Interviewer: The target is a tail assembly chaperone, with the sequence: MQKTKIVKIQDLENVRYFKIRAMGVVEGLDMIDKIAGAAQDVMQGRKVSIKDFLPELIPLAAPMDAEGKKVTITDYTIEDALNEFENPIALLQLATEVLEFQQGFLEGYEVFRKLTKKAKDLSATLNSASETKSEA

The starting minibinder is: DDFEHQVFFYIFILAGGLIFAKQGRYSKKEIRGLISATKRFIKEVKKEKEKDKDKREIYEVYIEAFEELLEEFKEILKS

A model of the two together, with the target as the first chain:
Amino acid sequence: MQKTKIVKIQDLENVRYFKIRAMGVVEGLDMIDKIAGAAQDVMQGRKVSIKDFLPELIPLAAPMDAEGKKVTITDYTIEDALNEFENPIALLQLATEVLEFQQGFLEGYEVFRKLTKKAKDLSATLNSASETKSEA
Amino acid sequence: DDFEHQVFFYIFILAGGLIFAKQGRYSKKEIRGLISATKRFIKEVKKEKEKDKDKREIYEVYIEAFEELLEEFKEILKS
Repeated sequence: MQKTKIVKIQDLENVRYFKIRAMGVVEGLDMIDKIAGAAQDVMQGRKVSIKDFLPELIPLAAPMDAEGKKVTITDYTIEDALNEFENPIALLQLATEVLEFQQGFLEGYEVFRKLTKKAKDLSATLNSASETKSEA
Repeated sequence: DDFEHQVFFYIFILAGGLIFAKQGRYSKKEIRGLISATKRFIKEVKKEKEKDKDKREIYEVYIEAFEELLEEFKEILKS
């Protein structure tokens, strides 16, 4: 059984809850290929947008009811998310939360895990420590 | 707003680049490209940190992450 994480996303006046899952093996291999392409773009001075990864990231999240208790849709798509979210920044927050959850799953990313864990631990300590109830 | 999330995403991509660089997948020219990009990102985050006092501390953490990546790329270039 793979672990999941419940996150709370503030989308203007709407509080949205999502259950995030880890990528399966095939999804993880496809993501590694996409990351390799993005790294090549970056080394050439090209911009890479998190928006380009949304179609692969958003389906790893399942929307929940208003109380964060029950999953309401199990095959969530980027099209569903674009039709539902009112604030595009909130959608990017969800995508970031999905990415953060995947770092422990991608074993070849040990250096990434160390660096982003340090950044996340500091952020959680200083700014957002009280907003995540994942241990409850 | 989306700058904070976009910066985290660049850290994620560059960390992937570091893994590939340690595997020997990149030429020295390509590693210099990653160094140049990382330096540019540090400059951009420092500039944004001055504008956005509410996120100053998280941007300082992001800058530290980029500086660690930068040093790692430089070490690979020396070998």

All structures and outcomes here are computational predictions, not measurements.

Is predicted binding worse or better with Phe12→Leu and Glu57→Arg in the binder?

Designer: Much worse, with no reliable bound structure. In the starting design, Phe12 sits on helix 1 against the target's Ile35, Leu99, Tyr109 and Phe112, while Glu57 on helix 3 meets its Leu126. Leucine may underfill that hydrophobic patch, though the charge reversal could also matter.

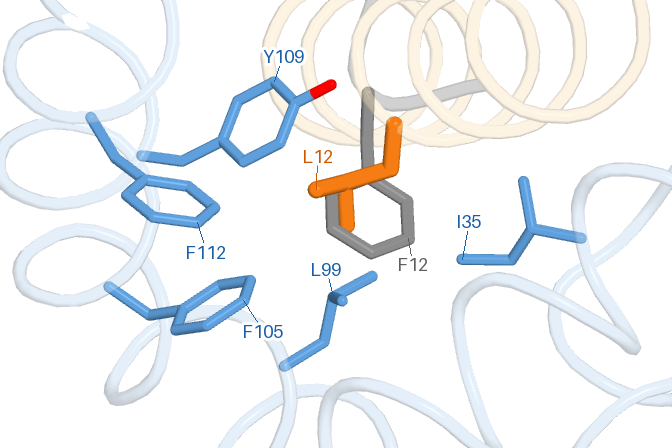
Phe12→Leu near the target's Ile35, Leu99, Tyr109 and Phe112, with the old side chain gray, the new one orange and target residues blue. Each close-up shows one of several predicted models, with close polar atoms joined by dashes; the text counts only contacts that most of the models share.

Interviewer: Would Asp1→Met with Leu69→Val make a stronger or weaker predicted binder?

Designer: Far weaker, it seems, with no convincing placement. Asp1, at the chain's tip, rests on the target's Ile89, and Leu69 on helix 3 has no consistent target contact. The contacts don't explain so large a loss.

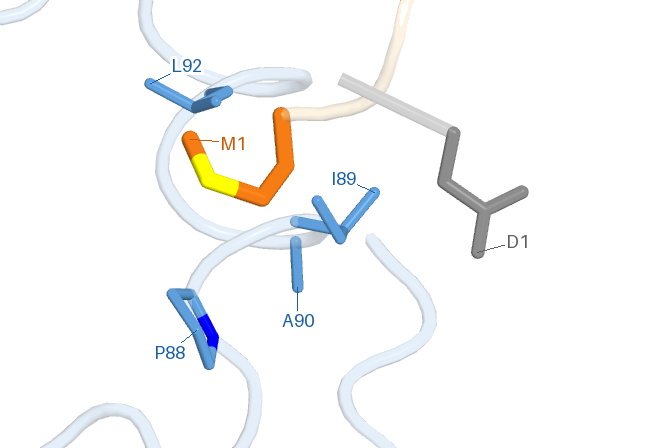
Asp1→Met, overlaid on the earlier pose, near the target's Ile89 and Leu92.

Interviewer: Tell me plainly whether Ile13→Met with Glu68→Val helps or harms modelled binding.

Designer: It harms it badly, leaving the binder's position uncertain. Ile13 on helix 1 fits against the target's Ile35, Ala38 and Ala39; Glu68 on helix 3 only grazes its Leu115 and Lys118. Methionine is also hydrophobic, so if position 13 is responsible, shape probably matters too.

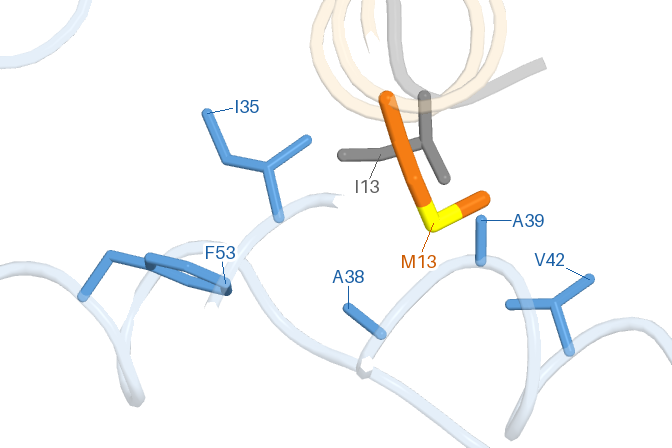
Ile13→Met beside the target's Ile35, Ala38 and Ala39.

Interviewer: Tell me what His5→Ala and Ala37→His do to predicted affinity.

Designer: They lower it sharply, and no dependable complex emerges. His5 on helix 1 covers the target's Leu92, Gln93 and Thr96, and Ala37 on helix 2 sits against its Val42. One mutation may leave a gap while the other crowds a close fit.

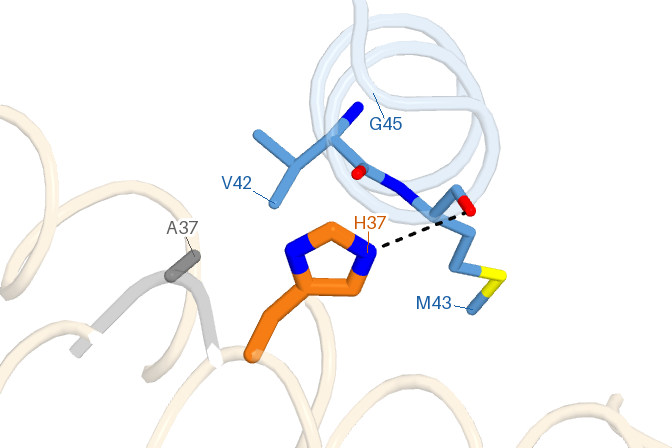
Ala37→His near the target's Val42 and Met43.

Interviewer: Is binding expected to be worse or better with Ala15→Arg and Phe20→Lys?

Designer: Far worse, without a credible binding mode. Both are on helix 1, where Ala15 brushes the target's Phe112 and Phe20 lies on its Ile32, Ile35 and Ala36. Putting lysine's charge on that nonpolar surface is a plausible cause, but the pair doesn't isolate it.

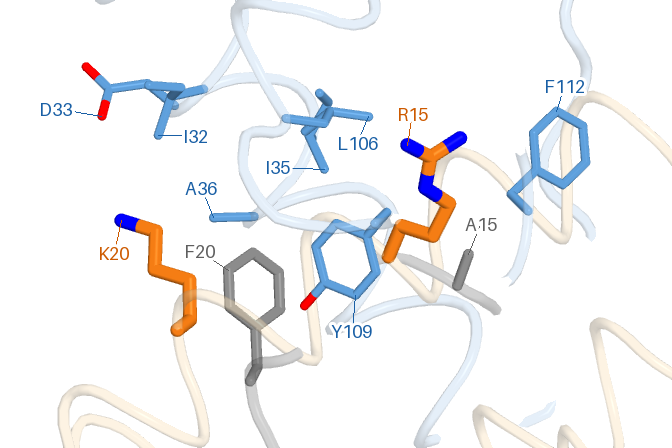
Ala15→Arg and Phe20→Lys near the target's Ile32, Ile35, Ala36 and Phe112.

Interviewer: Would Phe20→Met with Tyr26→Glu be a stronger or weaker candidate in the predictions?

Designer: Weaker, it seems. Met20 keeps the target's Ile35 and Ala36 but loses its Ile32. In the loop after helix 1, Tyr26 leans on the target's Met43, which glutamate hardly reaches. Giving up both rings probably costs hydrophobic coverage, so the starting sequence remains the working design.

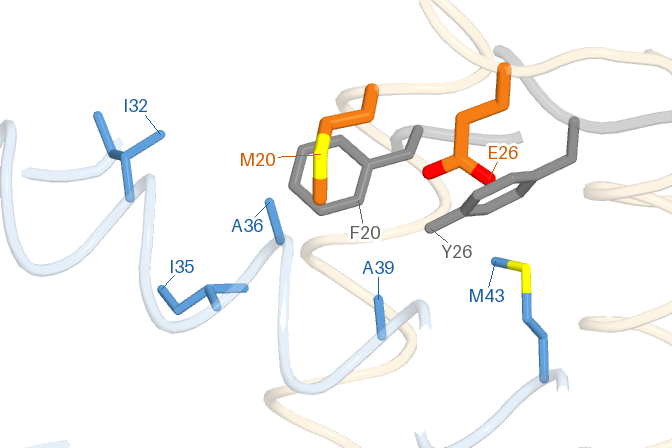
Phe20→Met and Tyr26→Glu near the target's Ile32, Ile35, Ala36 and Met43.

Interviewer: Do Ile13→Asn and Gly33→Trp help or harm predicted binding?

Designer: They harm it greatly, and the complex can't be modelled with confidence. Asparagine brings a polar amide to Ile13's nonpolar site. Gly33 on helix 2 just skims the target's Met43, and there may be no room for tryptophan.

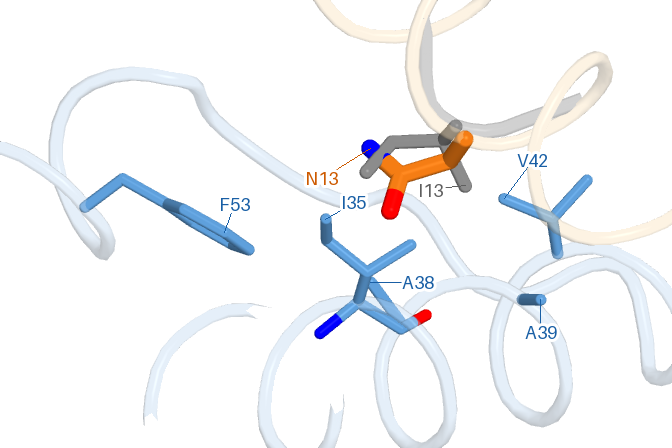
Ile13→Asn, overlaid on the earlier pose, beside the target's Ile35, Ala38 and Ala39.

Interviewer: What do Ile13→Glu and Phe41→Lys do to computed affinity?

Designer: They lower it steeply, with no trustworthy placement. Both put charge against hydrophobic surface: Ile13 faces the target's Ile35 and neighboring alanines, and Phe41 on helix 2 its Val42. Methionine, asparagine and glutamate at 13 all fare poorly, suggesting a preference for isoleucine, although each comes with another mutation.

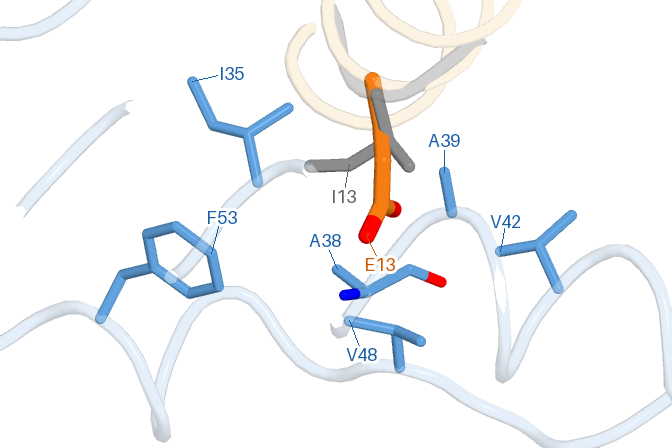
Ile13→Glu, overlaid on the earlier pose, near the target's Ile35, Ala38, Ala39 and Val42.

Interviewer: Is modelled binding worse or better with His5→Tyr and Phe8→Arg?

Designer: Better, and this becomes the working design. Tyr5 retains histidine's contacts with the target's Leu92, Gln93 and Thr96. One helical turn along, Phe8 lies against the target's Thr96 and Thr116, whereas Arg8 forms a salt bridge with its Glu100. The new charge pair and larger ring at 5 may both contribute, even though the binder's Gln6 loses a hydrogen bond to the target's Ile50 backbone.

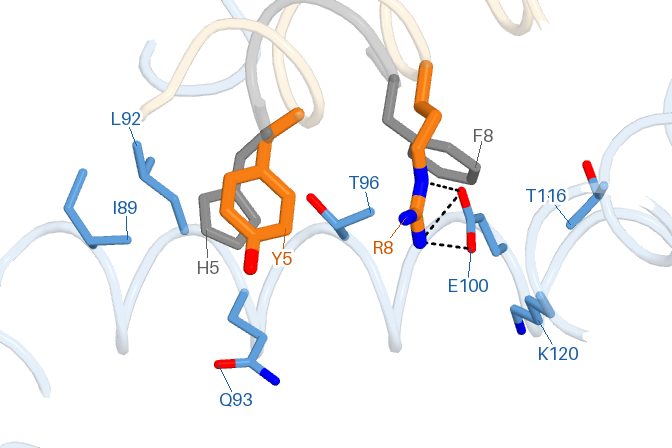
His5→Tyr and Phe8→Arg near the target's Leu92, Gln93, Thr96 and Glu100.

Interviewer: Would Gln6→Tyr with Phe9→Trp be a stronger or weaker predicted binder?

Designer: Much weaker, it seems. Gln6 now has no stable contact, and tyrosine only brushes the target's Ile50. Phe9 on helix 1 nestles among the target's Val48, Ser49, Ile50, Phe53 and Leu99. Tryptophan reaches its Leu57 and Ala95 and hydrogen-bonds to its Thr96, but leaves Val48 and Ser49. The binder's Ile13 also slips from the target's Ile35 toward Val48, so the larger ring may disturb the whole helix's fit.

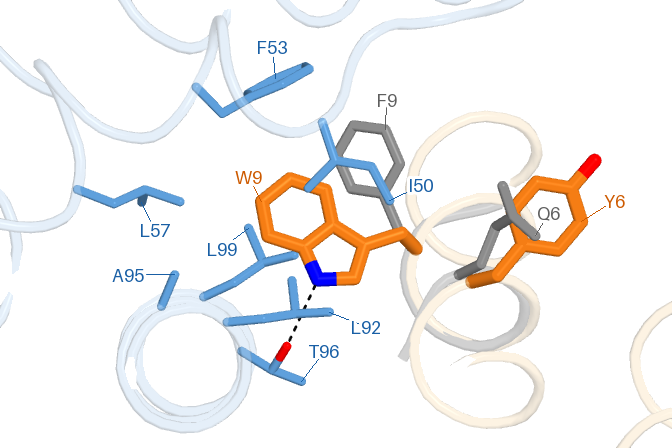
Phe9→Trp and Gln6→Tyr near the target's Ile50, Phe53, Thr96 and Leu99.

Interviewer: Plainly, do Arg8→Glu and Tyr26→Leu help or harm expected binding?

Designer: They harm it severely, leaving no reliable complex. Glu8 would place a negative charge by the target's Glu100, presumably turning attraction into repulsion. Leu26 also removes the ring resting on the target's Met43, so the blame may be shared.

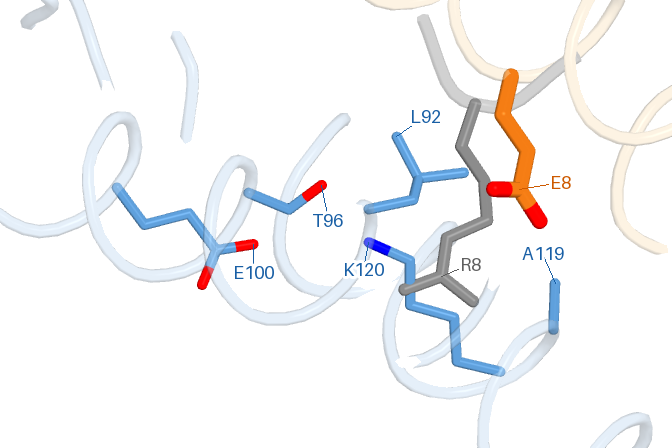
Arg8→Glu near the target's Thr96 and Glu100.

Interviewer: Tell me what Tyr10→His and Ser36→Ala do to predicted affinity.

Designer: They raise it, and both enter the working design. On helix 1, His10 keeps tyrosine's packing and backbone hydrogen bond with the target's Val48, while dropping its Val42. The binder's Gln6 gains hydrogen bonds to the target's Ser49 and Ile50 backbone, and the binder's Glu44 pairs with the target's Lys47. The smaller ring may let this target loop settle closer. Neither residue at 36 steadily contacts the target, though alanine may stabilize helix 2.

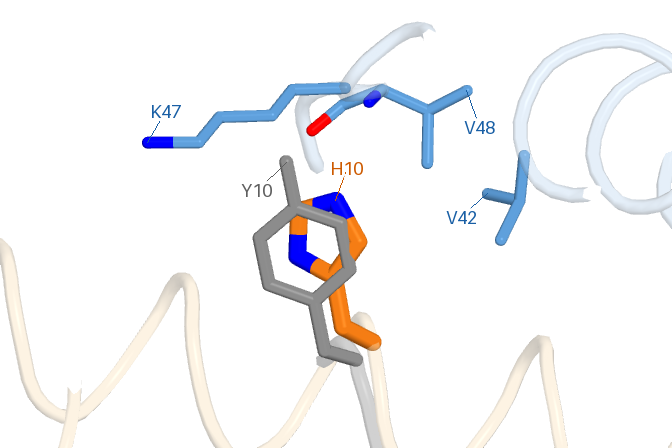
Tyr10→His near the target's Val42, Lys47 and Val48.

Interviewer: Is computed binding worse or better with Asp2→Ala and Gln6→Glu?

Designer: Better, so both carry forward. At the start of helix 1, Ala2 grazes the target's Ile89 and Leu92 as aspartate does, but without a charge beside those nonpolar residues. Glu6 preserves the hydrogen bonds to the target's Ser49 and Ile50 and now packs against both, which may be a snugger fit. Elsewhere, the binder's Ile58 meets the target's Leu126, while the Glu44 salt bridge disappears.

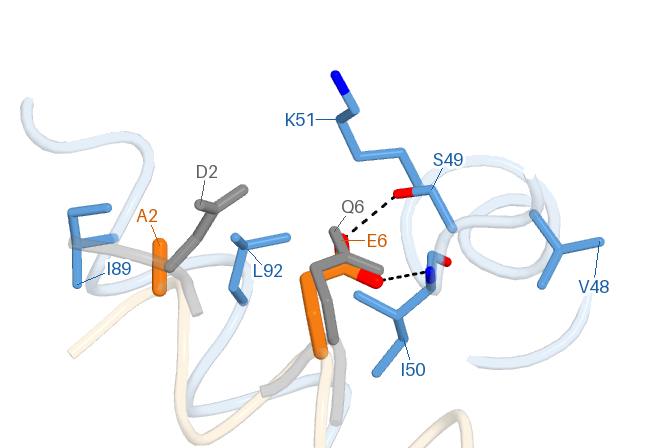
Gln6→Glu and Asp2→Ala near the target's Ser49, Ile50, Ile89 and Leu92.

Interviewer: Would Tyr5→His with Phe9→Gln be a stronger or weaker candidate, as modelled?

Designer: Far weaker, it seems, with no convincing bound structure. Tyr5 spans the target's Ile89, Leu92, Gln93 and Thr96, and Phe9 its Val48, Ser49, Ile50 and Phe53. The starting design accommodates His5, so polar glutamine in the hydrophobic site is the likelier cause.

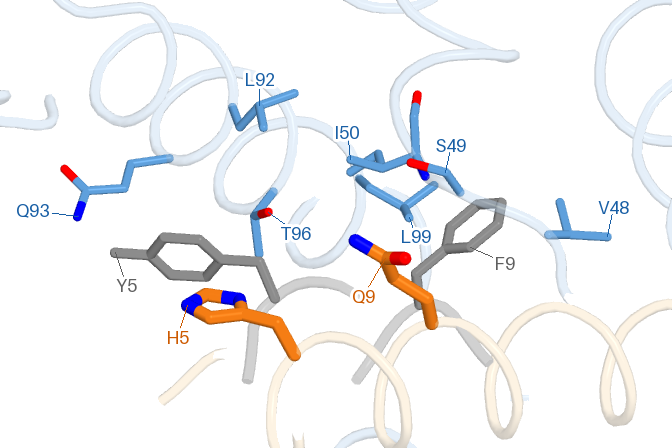
Phe9→Gln and Tyr5→His near the target's Val48, Ile50, Leu92 and Thr96.

Interviewer: Tell me whether Phe9→Met with Phe12→Ile helps or harms predicted binding.

Designer: It harms it greatly. Met9 touches the target's Ile50, Phe53 and Leu99 but loses Val48 and Ser49. Ile12 keeps only the target's Leu99, giving up Ile35 and Phe112. The binder's Ile13 leaves the target's Ile35 and Phe53 too. Hydrophobicity alone appears insufficient; these sites seem to favor phenylalanine's size and flat shape.

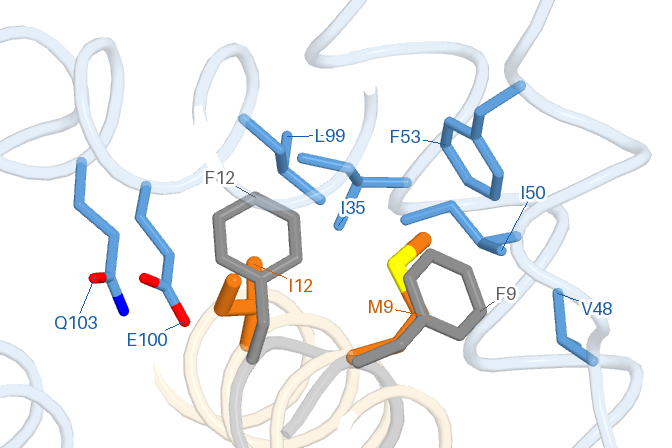
Phe9→Met and Phe12→Ile near the target's Ile35, Ile50, Phe53 and Leu99.

Interviewer: What do Ala15→Arg and Gln23→Phe do to expected affinity?

Designer: They raise it, and both stay. Gln23, at the end of helix 1, has no lasting contact. Phe23 lies against the target's Glu107, Glu110, Val111 and Lys114, with its backbone hydrogen-bonding to Lys114, which probably extends the interface. Position 15 trades the target's Tyr109 for Gln103. The binding arrangement also shifts: the binder's Phe12 exchanges the target's Phe112 for Gln103, and His10 loses its hydrogen bond. Arg15 is tolerated here, which points toward Lys20 in the earlier pairing, though the surrounding sequence differs.

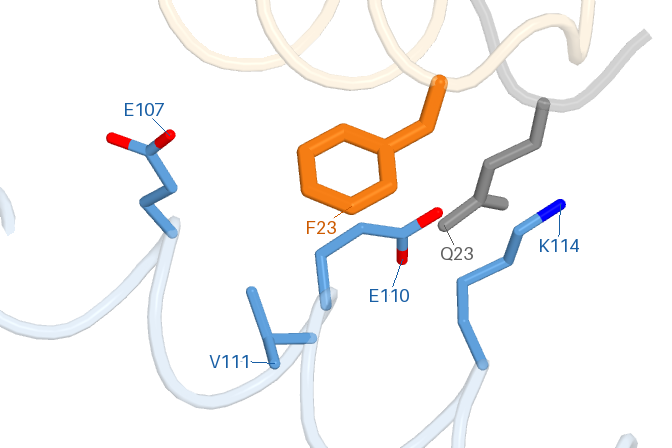
Gln23→Phe near the target's Glu107, Glu110, Val111 and Lys114.

Interviewer: Which design is best overall?

Designer: This last one, with a confidently modelled interface and far better predicted binding than the start. It carries Asp2→Ala, His5→Tyr, Gln6→Glu, Phe8→Arg, Tyr10→His, Ala15→Arg, Gln23→Phe and Ser36→Ala.

Its sequence is: DAFEYEVRFHIFILRGGLIFAKFGRYSKKEIRGLIAATKRFIKEVKKEKEKDKDKREIYEVYIEAFEELLEEFKEILKS

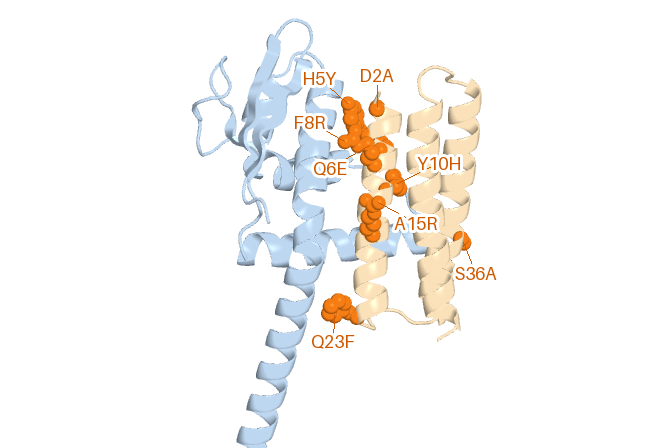
The final complex, with the target pale blue, the binder pale orange and side chains that differ from the start as orange spheres.

Interviewer: What does this target want from a binder?

Designer: The predictions favor a closely fitted hydrophobic face on helix 1: Phe9 against the target's Ile50 and Phe53, Phe12 against its Ile35 and Leu99, Ile13 by its Ala38 and Ala39, and Phe20 over its Ile32. The binder's Tyr26, small Ala37 and Phe41 cover the target's Val42 and Met43.

Around that core, they favor rings at binder positions 5 and 23, a positive charge at 8 facing the target's Glu100, and a hydrogen-bonding residue at 6 for its Ser49 and Ile50. They disfavor polar or charged residues in the core, reshaping its side chains, bulk at 33 or 37, and negative charge at 8. Because every mutation comes paired, these single-position preferences remain inferences.